Student: The target is a SnoaL-like domain-containing protein.

Target sequence: MHEAREYYRAIDSHAYDDLSELLDPAFVHYRPDRTIEGREGFVEFMREKRPMKDTSHEVRTVYEADEGVAVRGRLLDSEGEALFGFVDVFEFSTAGIAAIYTYSR

Starting nanobody, numbered sequentially along the chain: QWQLVESGGGLVQAGGSLRLSCTASGFTSPILMMGWYRQTAGNEREWVAFILINGRINYADSVKGRFTISRDNAKNTVYLQMNSLKPEDTAVYYCAALTIDSLFYPLYWGQGTPVTVSS

Computed backbone of the complex, before any changes:
């Protein structure tokens, strides 16, 4: 739970060193139409290349299990209005967040 | 297969107007953001205006008050009305889109439409 909330805080506050420290070096981000492999590539994308940097994540529900964490939330625009809803499924290793599977509606 | 098809570019005198259009087709996920970037020779593409899925509109400071972006959801088309054009607006204008499933990866790009504003 703490690592999942820290993941969103780090992104939303542009704390990219903190974000890097949360992720396993072999981190993979899975989305239905795209996959980003590797911590370094993911962090660079978030720092330099993502089109919208003034969004924020609203965490609505956290589901914890032994094998991982699922987060249900919404992405918000710069004025706090919802853009879309998501579910992120977090998988962990001894080195940090190993994978996130993101589903959006 | 997805497409972004632009039209409306051309040559115009300073102070004139142009209207660009971009139609999206073949996307399998809802479009989160659609809008326009522009590129001058030797420089990186810079954003100009975009509309988000919730209807929020953003403009770059350099075009506020002169450019208007709008959307026709029934046609999956965005328009950029460019008024009071300046020579500094000369660029290749690119339609760009992002789906809710592609949030963290490169924009989808159109082919670009050249705009030249003569003084």
């Amino acid at each position: 739970m703490h690592e999942a909330r820290e993941y969103y805080r780090a992104i939303d506050s542009h704390a990219y060193d903190d974000l890097s420290e949360l992720l396993d070096p072999a981190f993979v981000h899975y989305r239905p139409d795209r996959t980003i492999e590797g911590r370094e590539g993911f962090v660079e994308f978030m720092r330099e290349k993502r089109p919208m940097k003034d969004t924020s994540h609203e965490v609505r529900t956290v589901y914890e299990a032994d094998e991982g964490v699922a987060v249900r939330g919404r992405l918000l625009d710069s004025e706090g209005e919802a853009l879309f809803g998501f579910v992120d499924v977090f998988e962990f290793s001894t080195a940090g967040i190993a994978a996130i599977y993101t589903y959006s509606r | 297969q997805w497409q972004l098809v632009e039209s409306g570019g051309g040559l115009v005198q300073a102070g004139g107007s142009l209207r660009l259009s971009c139609t999206a087709s073949g996307f399998t996920s809802p479009i989160l953001m659609m809008g326009w970037y522009r590129q001058t020779a030797g420089n990186e593409r810079e954003w100009v205006a975009f509309i988000l899925i919730n209807g929020r509109i953003n403009y770059a400071d350099s075009v506020k008050g002169r450019f208007t972006i709008s959307r026709d959801n029934a046609k999956n088309t965005v328009y950029l009305q460019m008024n009071s054009l300046k020579p500094e607006d000369t660029a290749v204008y690119y339609c760009a889109a992002l789906t809710i499933d592609s949030l963290f990866y490169p924009l989808y790009w159109g082919q670009g439409t050249p705009v030249t504003v003569s003084s």

All structures and binding effects here are computed predictions, not measurements.

I'm worried that L to T at binder position 32 might wreck binding. Should I be?

Tutor: Yes, binding is predicted to worsen. In CDR1, L32 rests against the target's M52, L83 and F84, while the threonine candidate has no reliable pose. That greasy patch probably needs a larger, nonpolar partner.

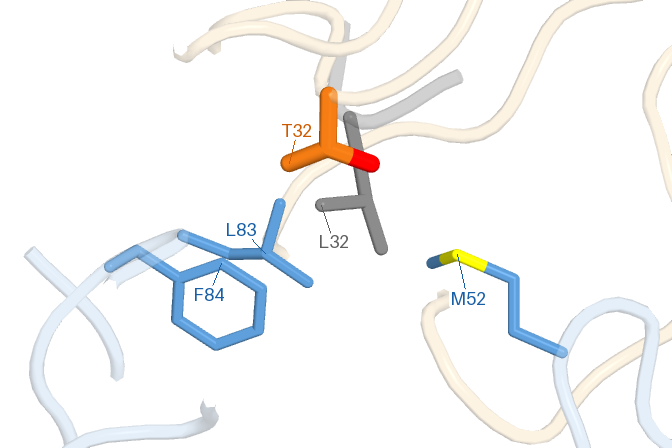
L to T at position 32, with the old side chain gray, the new one orange, and target M52, L83 and F84 blue. These views use one predicted model apiece and draw its polar contacts as dashes; the discussion ignores those that don't recur across predictions.

Student: In which direction does I to Q at position 100 push binding?

Tutor: Downward, in the prediction. I100 in CDR3 touches target F84, S104 and R105, and its backbone hydrogen-bonds to R31. With glutamine the binder's placement becomes uncertain, suggesting that a flexible polar chain replaces isoleucine poorly.

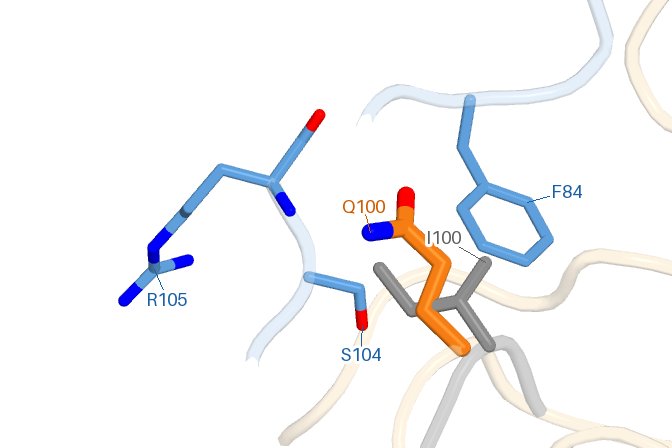
I to Q at position 100, beside target F84, S104 and R105.

Student: Is the interaction likely to be reinforced by L to I at position 52?

Tutor: No, it is predicted to be undermined. L52 in CDR2 meets target M52 and L83, and isoleucine yields no convincing pose. Both are hydrophobic, so where the side chain branches may matter.

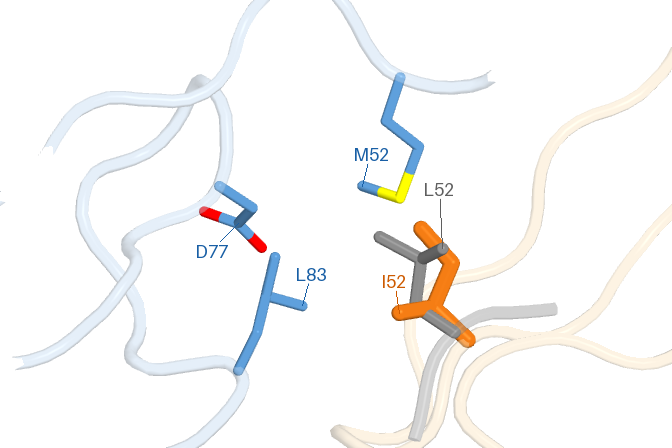
L to I at position 52, near target M52, D77 and L83.

Student: I only have budget for candidates that improve binding. Does Y to L at position 108 qualify?

Tutor: It doesn't; predicted binding is about flat. Y108 in CDR3 hydrogen-bonds to target R34, whereas leucine makes no lasting contact, so that bond seems dispensable. The start remains the running best.

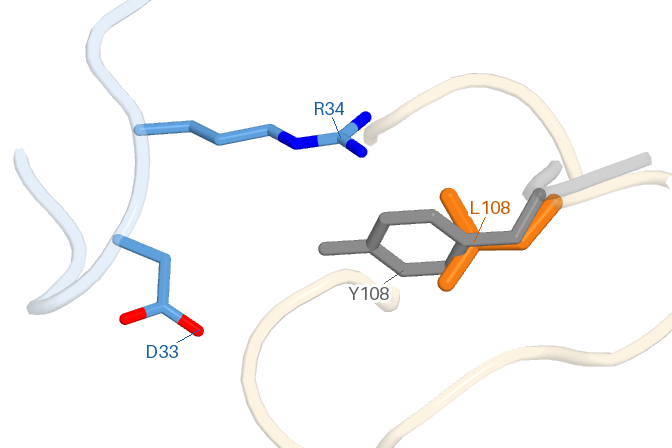
Y to L at position 108, with target D33 and R34.

Student: Sort L to H at position 32 into one of three bins: stronger binder, weaker binder, or no change.

Tutor: Weaker binder, as modelled. Leucine's fit against target M52, L83 and F84 gives way to an uncertain pose. Histidine is bulkier than threonine, so their shared problem is plausibly polarity.

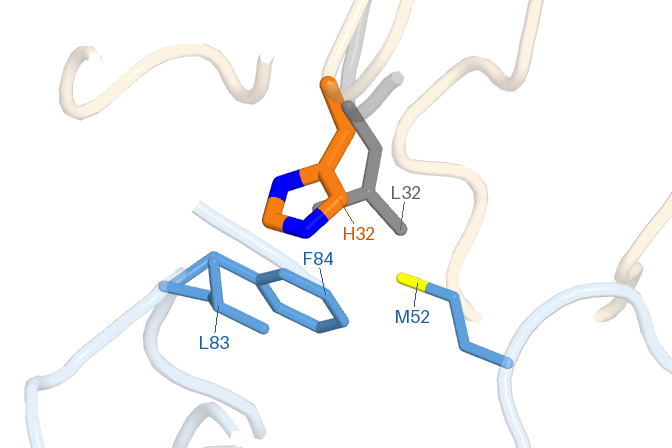
L to H at position 32, laid onto the earlier pose beside target M52, L83 and F84.

Student: Should I worry that L to Y at position 103 might wreck binding?

Tutor: No, it is expected to enhance it. L103 in CDR3 contacts target L75 and F84. Tyrosine keeps both, reaches M52 and hydrogen-bonds to T55, so its larger ring probably fills the site better. Nearby, binder I100 and Y105 gain hydrogen bonds, while F104 loses target H29. This becomes the running best.

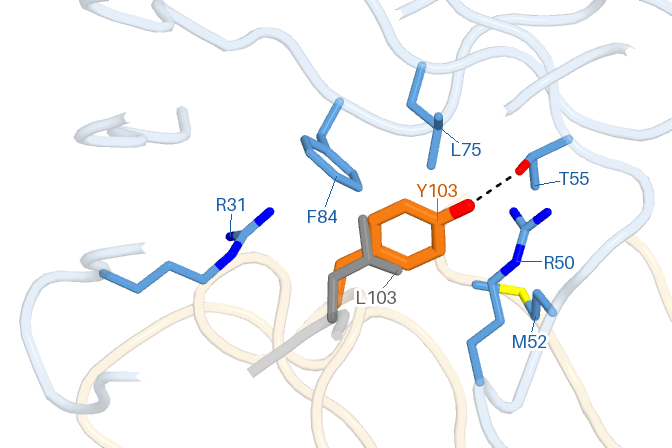
L to Y at position 103, among target M52, T55, L75 and F84.

Student: With that in place, which way does I to Q at position 100 push binding?

Tutor: Downward again, by prediction. Glutamine keeps target R31 and F84 and hydrogen-bonds to the R105 backbone, but loses isoleucine's packing against S104 and R105 and its backbone bond to S104. A new bond from binder D101 to target S104 apparently cannot compensate.

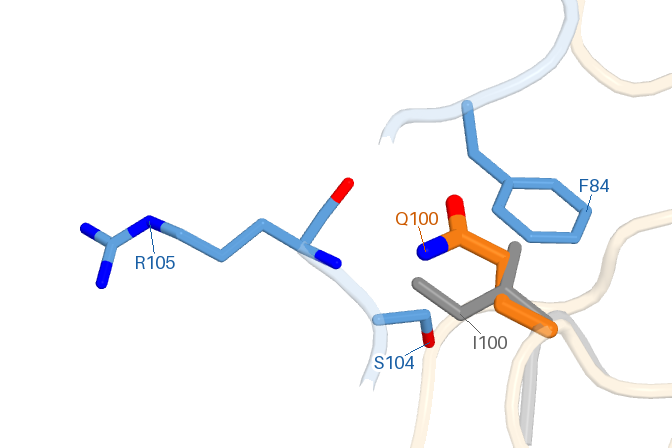
I to Q at position 100, with target F84, S104 and R105.

Student: Is P to V at position 106 likely to reinforce the interaction?

Tutor: No, it is predicted to undermine it badly. P106 in CDR3 lies against target F45, with a backbone hydrogen bond to R34. The valine candidate cannot be placed reliably, perhaps because proline's ring holds the loop in shape.

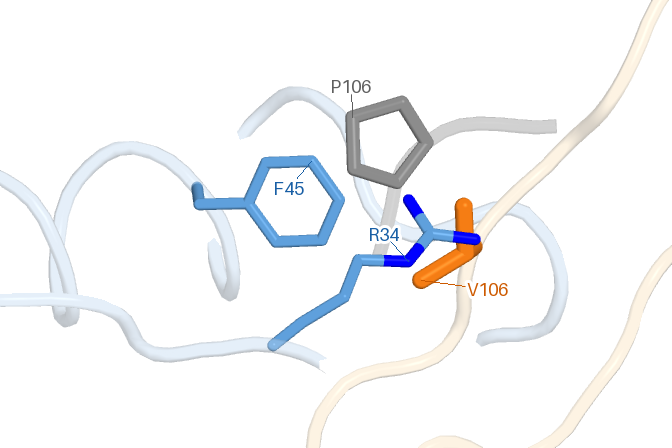
P to V at position 106, laid onto the earlier pose near target R34 and F45.

Student: Does I to Y at position 53 qualify for my budget?

Tutor: It doesn't; computed binding drops sharply. I53 in CDR2 leans on target L83. Tyrosine may be too bulky there, though without a trustworthy pose that is a guess.

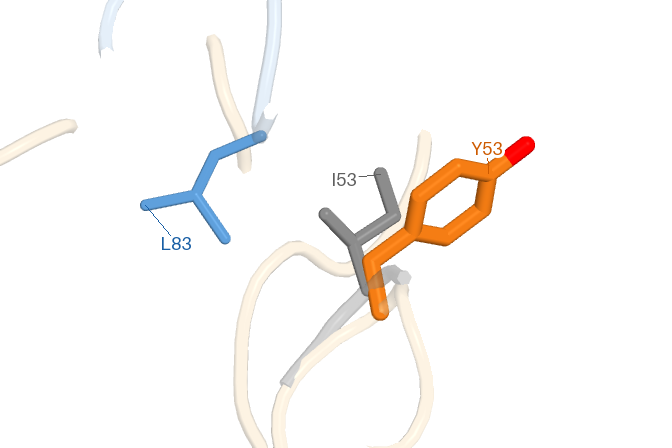
I to Y at position 53, next to target L83.

Student: Which bin takes Y to G at position 105: stronger, weaker, or no change?

Tutor: Stronger, by a large predicted margin. Y105 in CDR3 touches target R31, R34 and I36 and hydrogen-bonds to the H29 and R34 backbones. Glycine trades all that for a backbone bond to R31. Binder F104 regains target H29 and binder P106 settles against target R34, although binder D101 loses a backbone bond to R31. Removing the ring may let the loop seat better. This is now the running best.

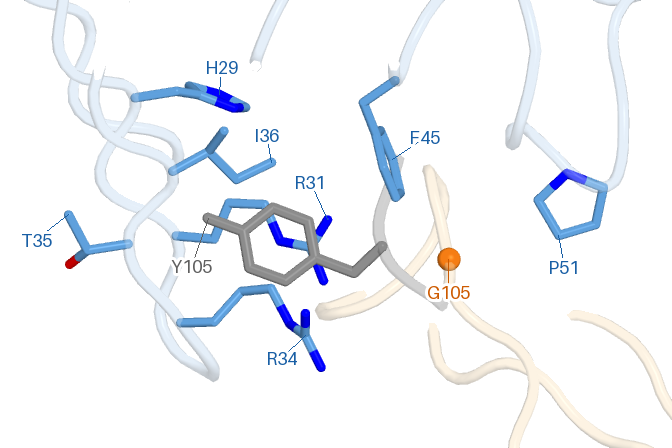
Y to G at position 105, among target H29, R31, R34 and I36.

Student: I'm worried about P to T at position 106. Should I be?

Tutor: Yes, modelled binding worsens. Proline presses against target R34 and F45, but threonine only grazes D33 and R34, and binder G105 loses its bond to target R31. As with valine, the loop probably misses proline's rigidity.

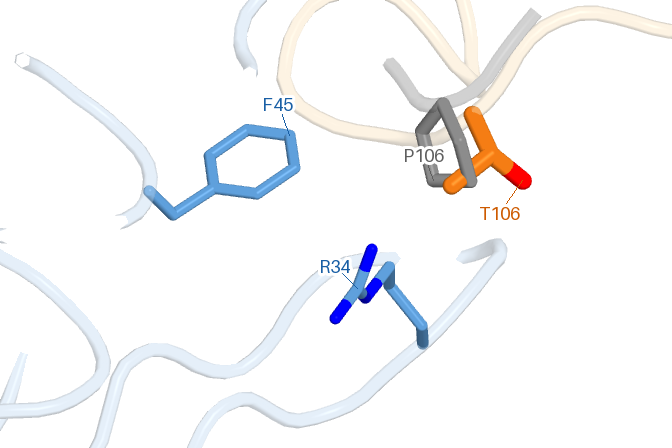
P to T at position 106, beside target R34 and F45.

Student: Where does F to W at position 104 push binding?

Tutor: Nowhere much; the prediction stays put. F104 in CDR3 contacts target H29, M46 and R50, and tryptophan adds I11 and F42. The contacts don't explain why that brings no gain. Phenylalanine stays.

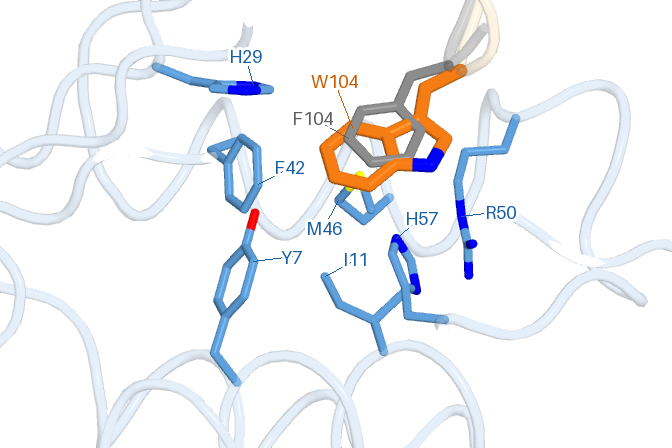
F to W at position 104, among target I11, H29, F42, M46 and R50.

Student: Is the interaction likely to be reinforced by I to M at position 100?

Tutor: No, it is expected to be severely undermined. Methionine retains target F84 and R105 but loses both the packing and the backbone bond with S104. Taken with glutamine, this suggests that isoleucine's branched shape matters beyond being nonpolar.

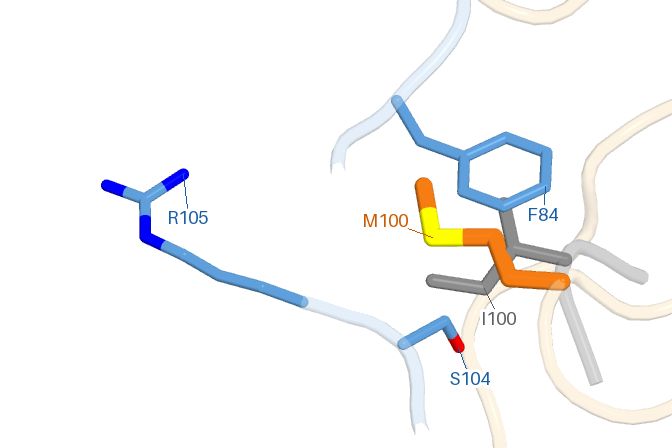
I to M at position 100, near target F84, S104 and R105.

Student: Does M to L at position 33 earn a place in my budget?

Tutor: It does; predicted binding goes up. M33 in CDR1 has no stable contact with the target, whereas leucine meets target M52, plausibly extending the hydrophobic patch around binder L32. The substitution joins the running best.

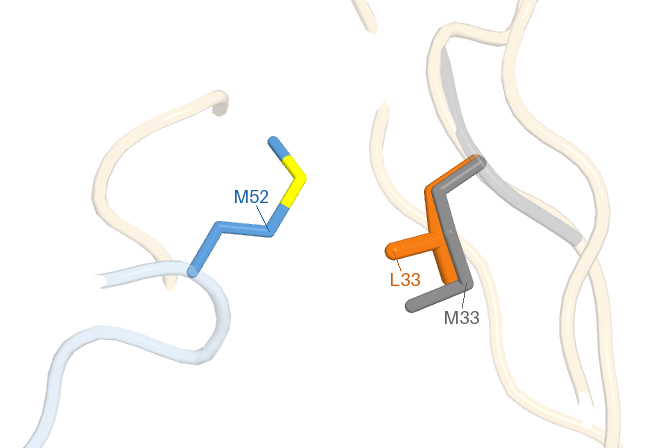
M to L at position 33, beside target M52.

Student: Sort Y to V at position 103: stronger, weaker, or no change.

Tutor: Weaker, as computed. In the running best, tyrosine touches target L75 and F84, while valine reaches only F84. Since leucine also trails tyrosine, reach seems important here.

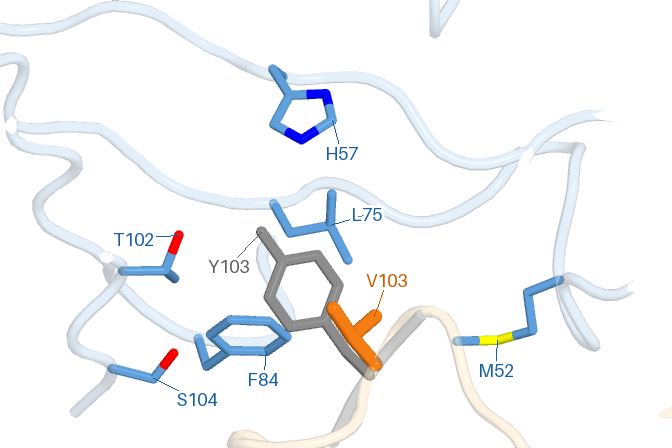
Y to V at position 103, with target M52, H57, L75 and F84.

Student: Should I worry that G to F at position 105 might wreck binding?

Tutor: Yes, it is predicted to worsen greatly. Phenylalanine contacts target R31, R34, T35 and I36, but glycine's backbone bond to R31 disappears. Binder P106 stops packing against target R34, and binder N54 loses its bond to target A82, though binder Y108 gains one to target D33. Like tyrosine, this ring may keep the loop from seating.

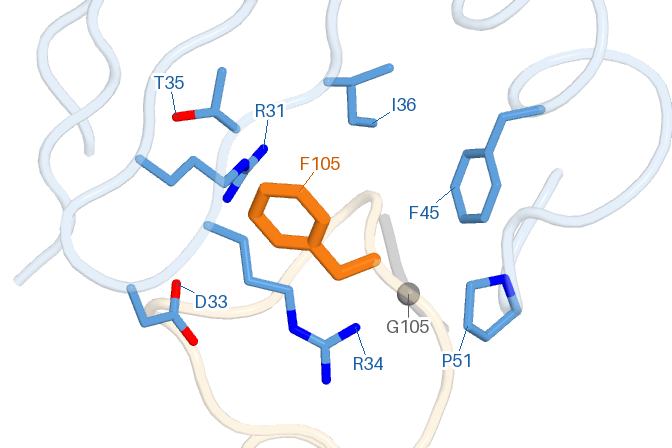
G to F at position 105, among target R31, R34, T35 and I36.

Student: Which candidate is best overall?

Tutor: The one combining M to L at position 33, L to Y at position 103 and Y to G at position 105. Its predicted binding is far better than the start's, and its interface is modelled with confidence.

Its sequence: QWQLVESGGGLVQAGGSLRLSCTASGFTSPILLMGWYRQTAGNEREWVAFILINGRINYADSVKGRFTISRDNAKNTVYLQMNSLKPEDTAVYYCAALTIDSYFGPLYWGQGTPVTVSS

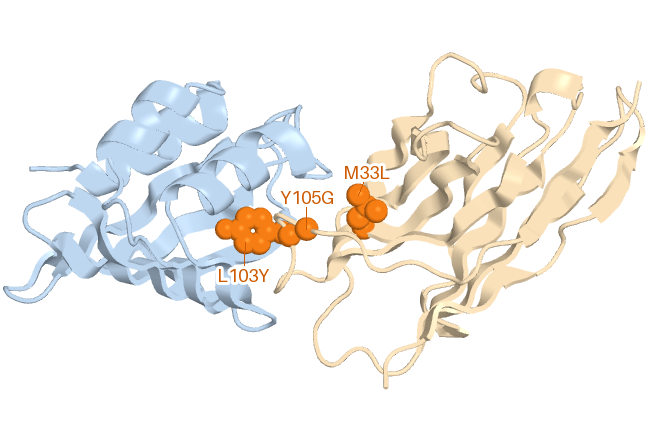
The whole final complex, with the target pale blue, the binder pale orange, and side chains that differ from the start as orange spheres.

Student: What does this target want from a binder?

Tutor: The predictions favor hydrophobic cover for target M52, L83 and F84, from binder leucines at 32, 33 and 52 and isoleucine at 53. Alongside, binder N54 hydrogen-bonds to target D77 and binder R56 forms a salt bridge with it, though no candidate tests them.

In CDR3, they favor branched isoleucine at 100, a long-reaching tyrosine at 103 and an aromatic ring at 104. Glycine at 105 and proline at 106 then appear to fit the loop against target R31, R34 and F45.

They argue against polar residues at 32, shifted branching at 52, a bulky ring at 53 or 105, unbranched chains at 100, a small residue at 103, and replacing proline at 106.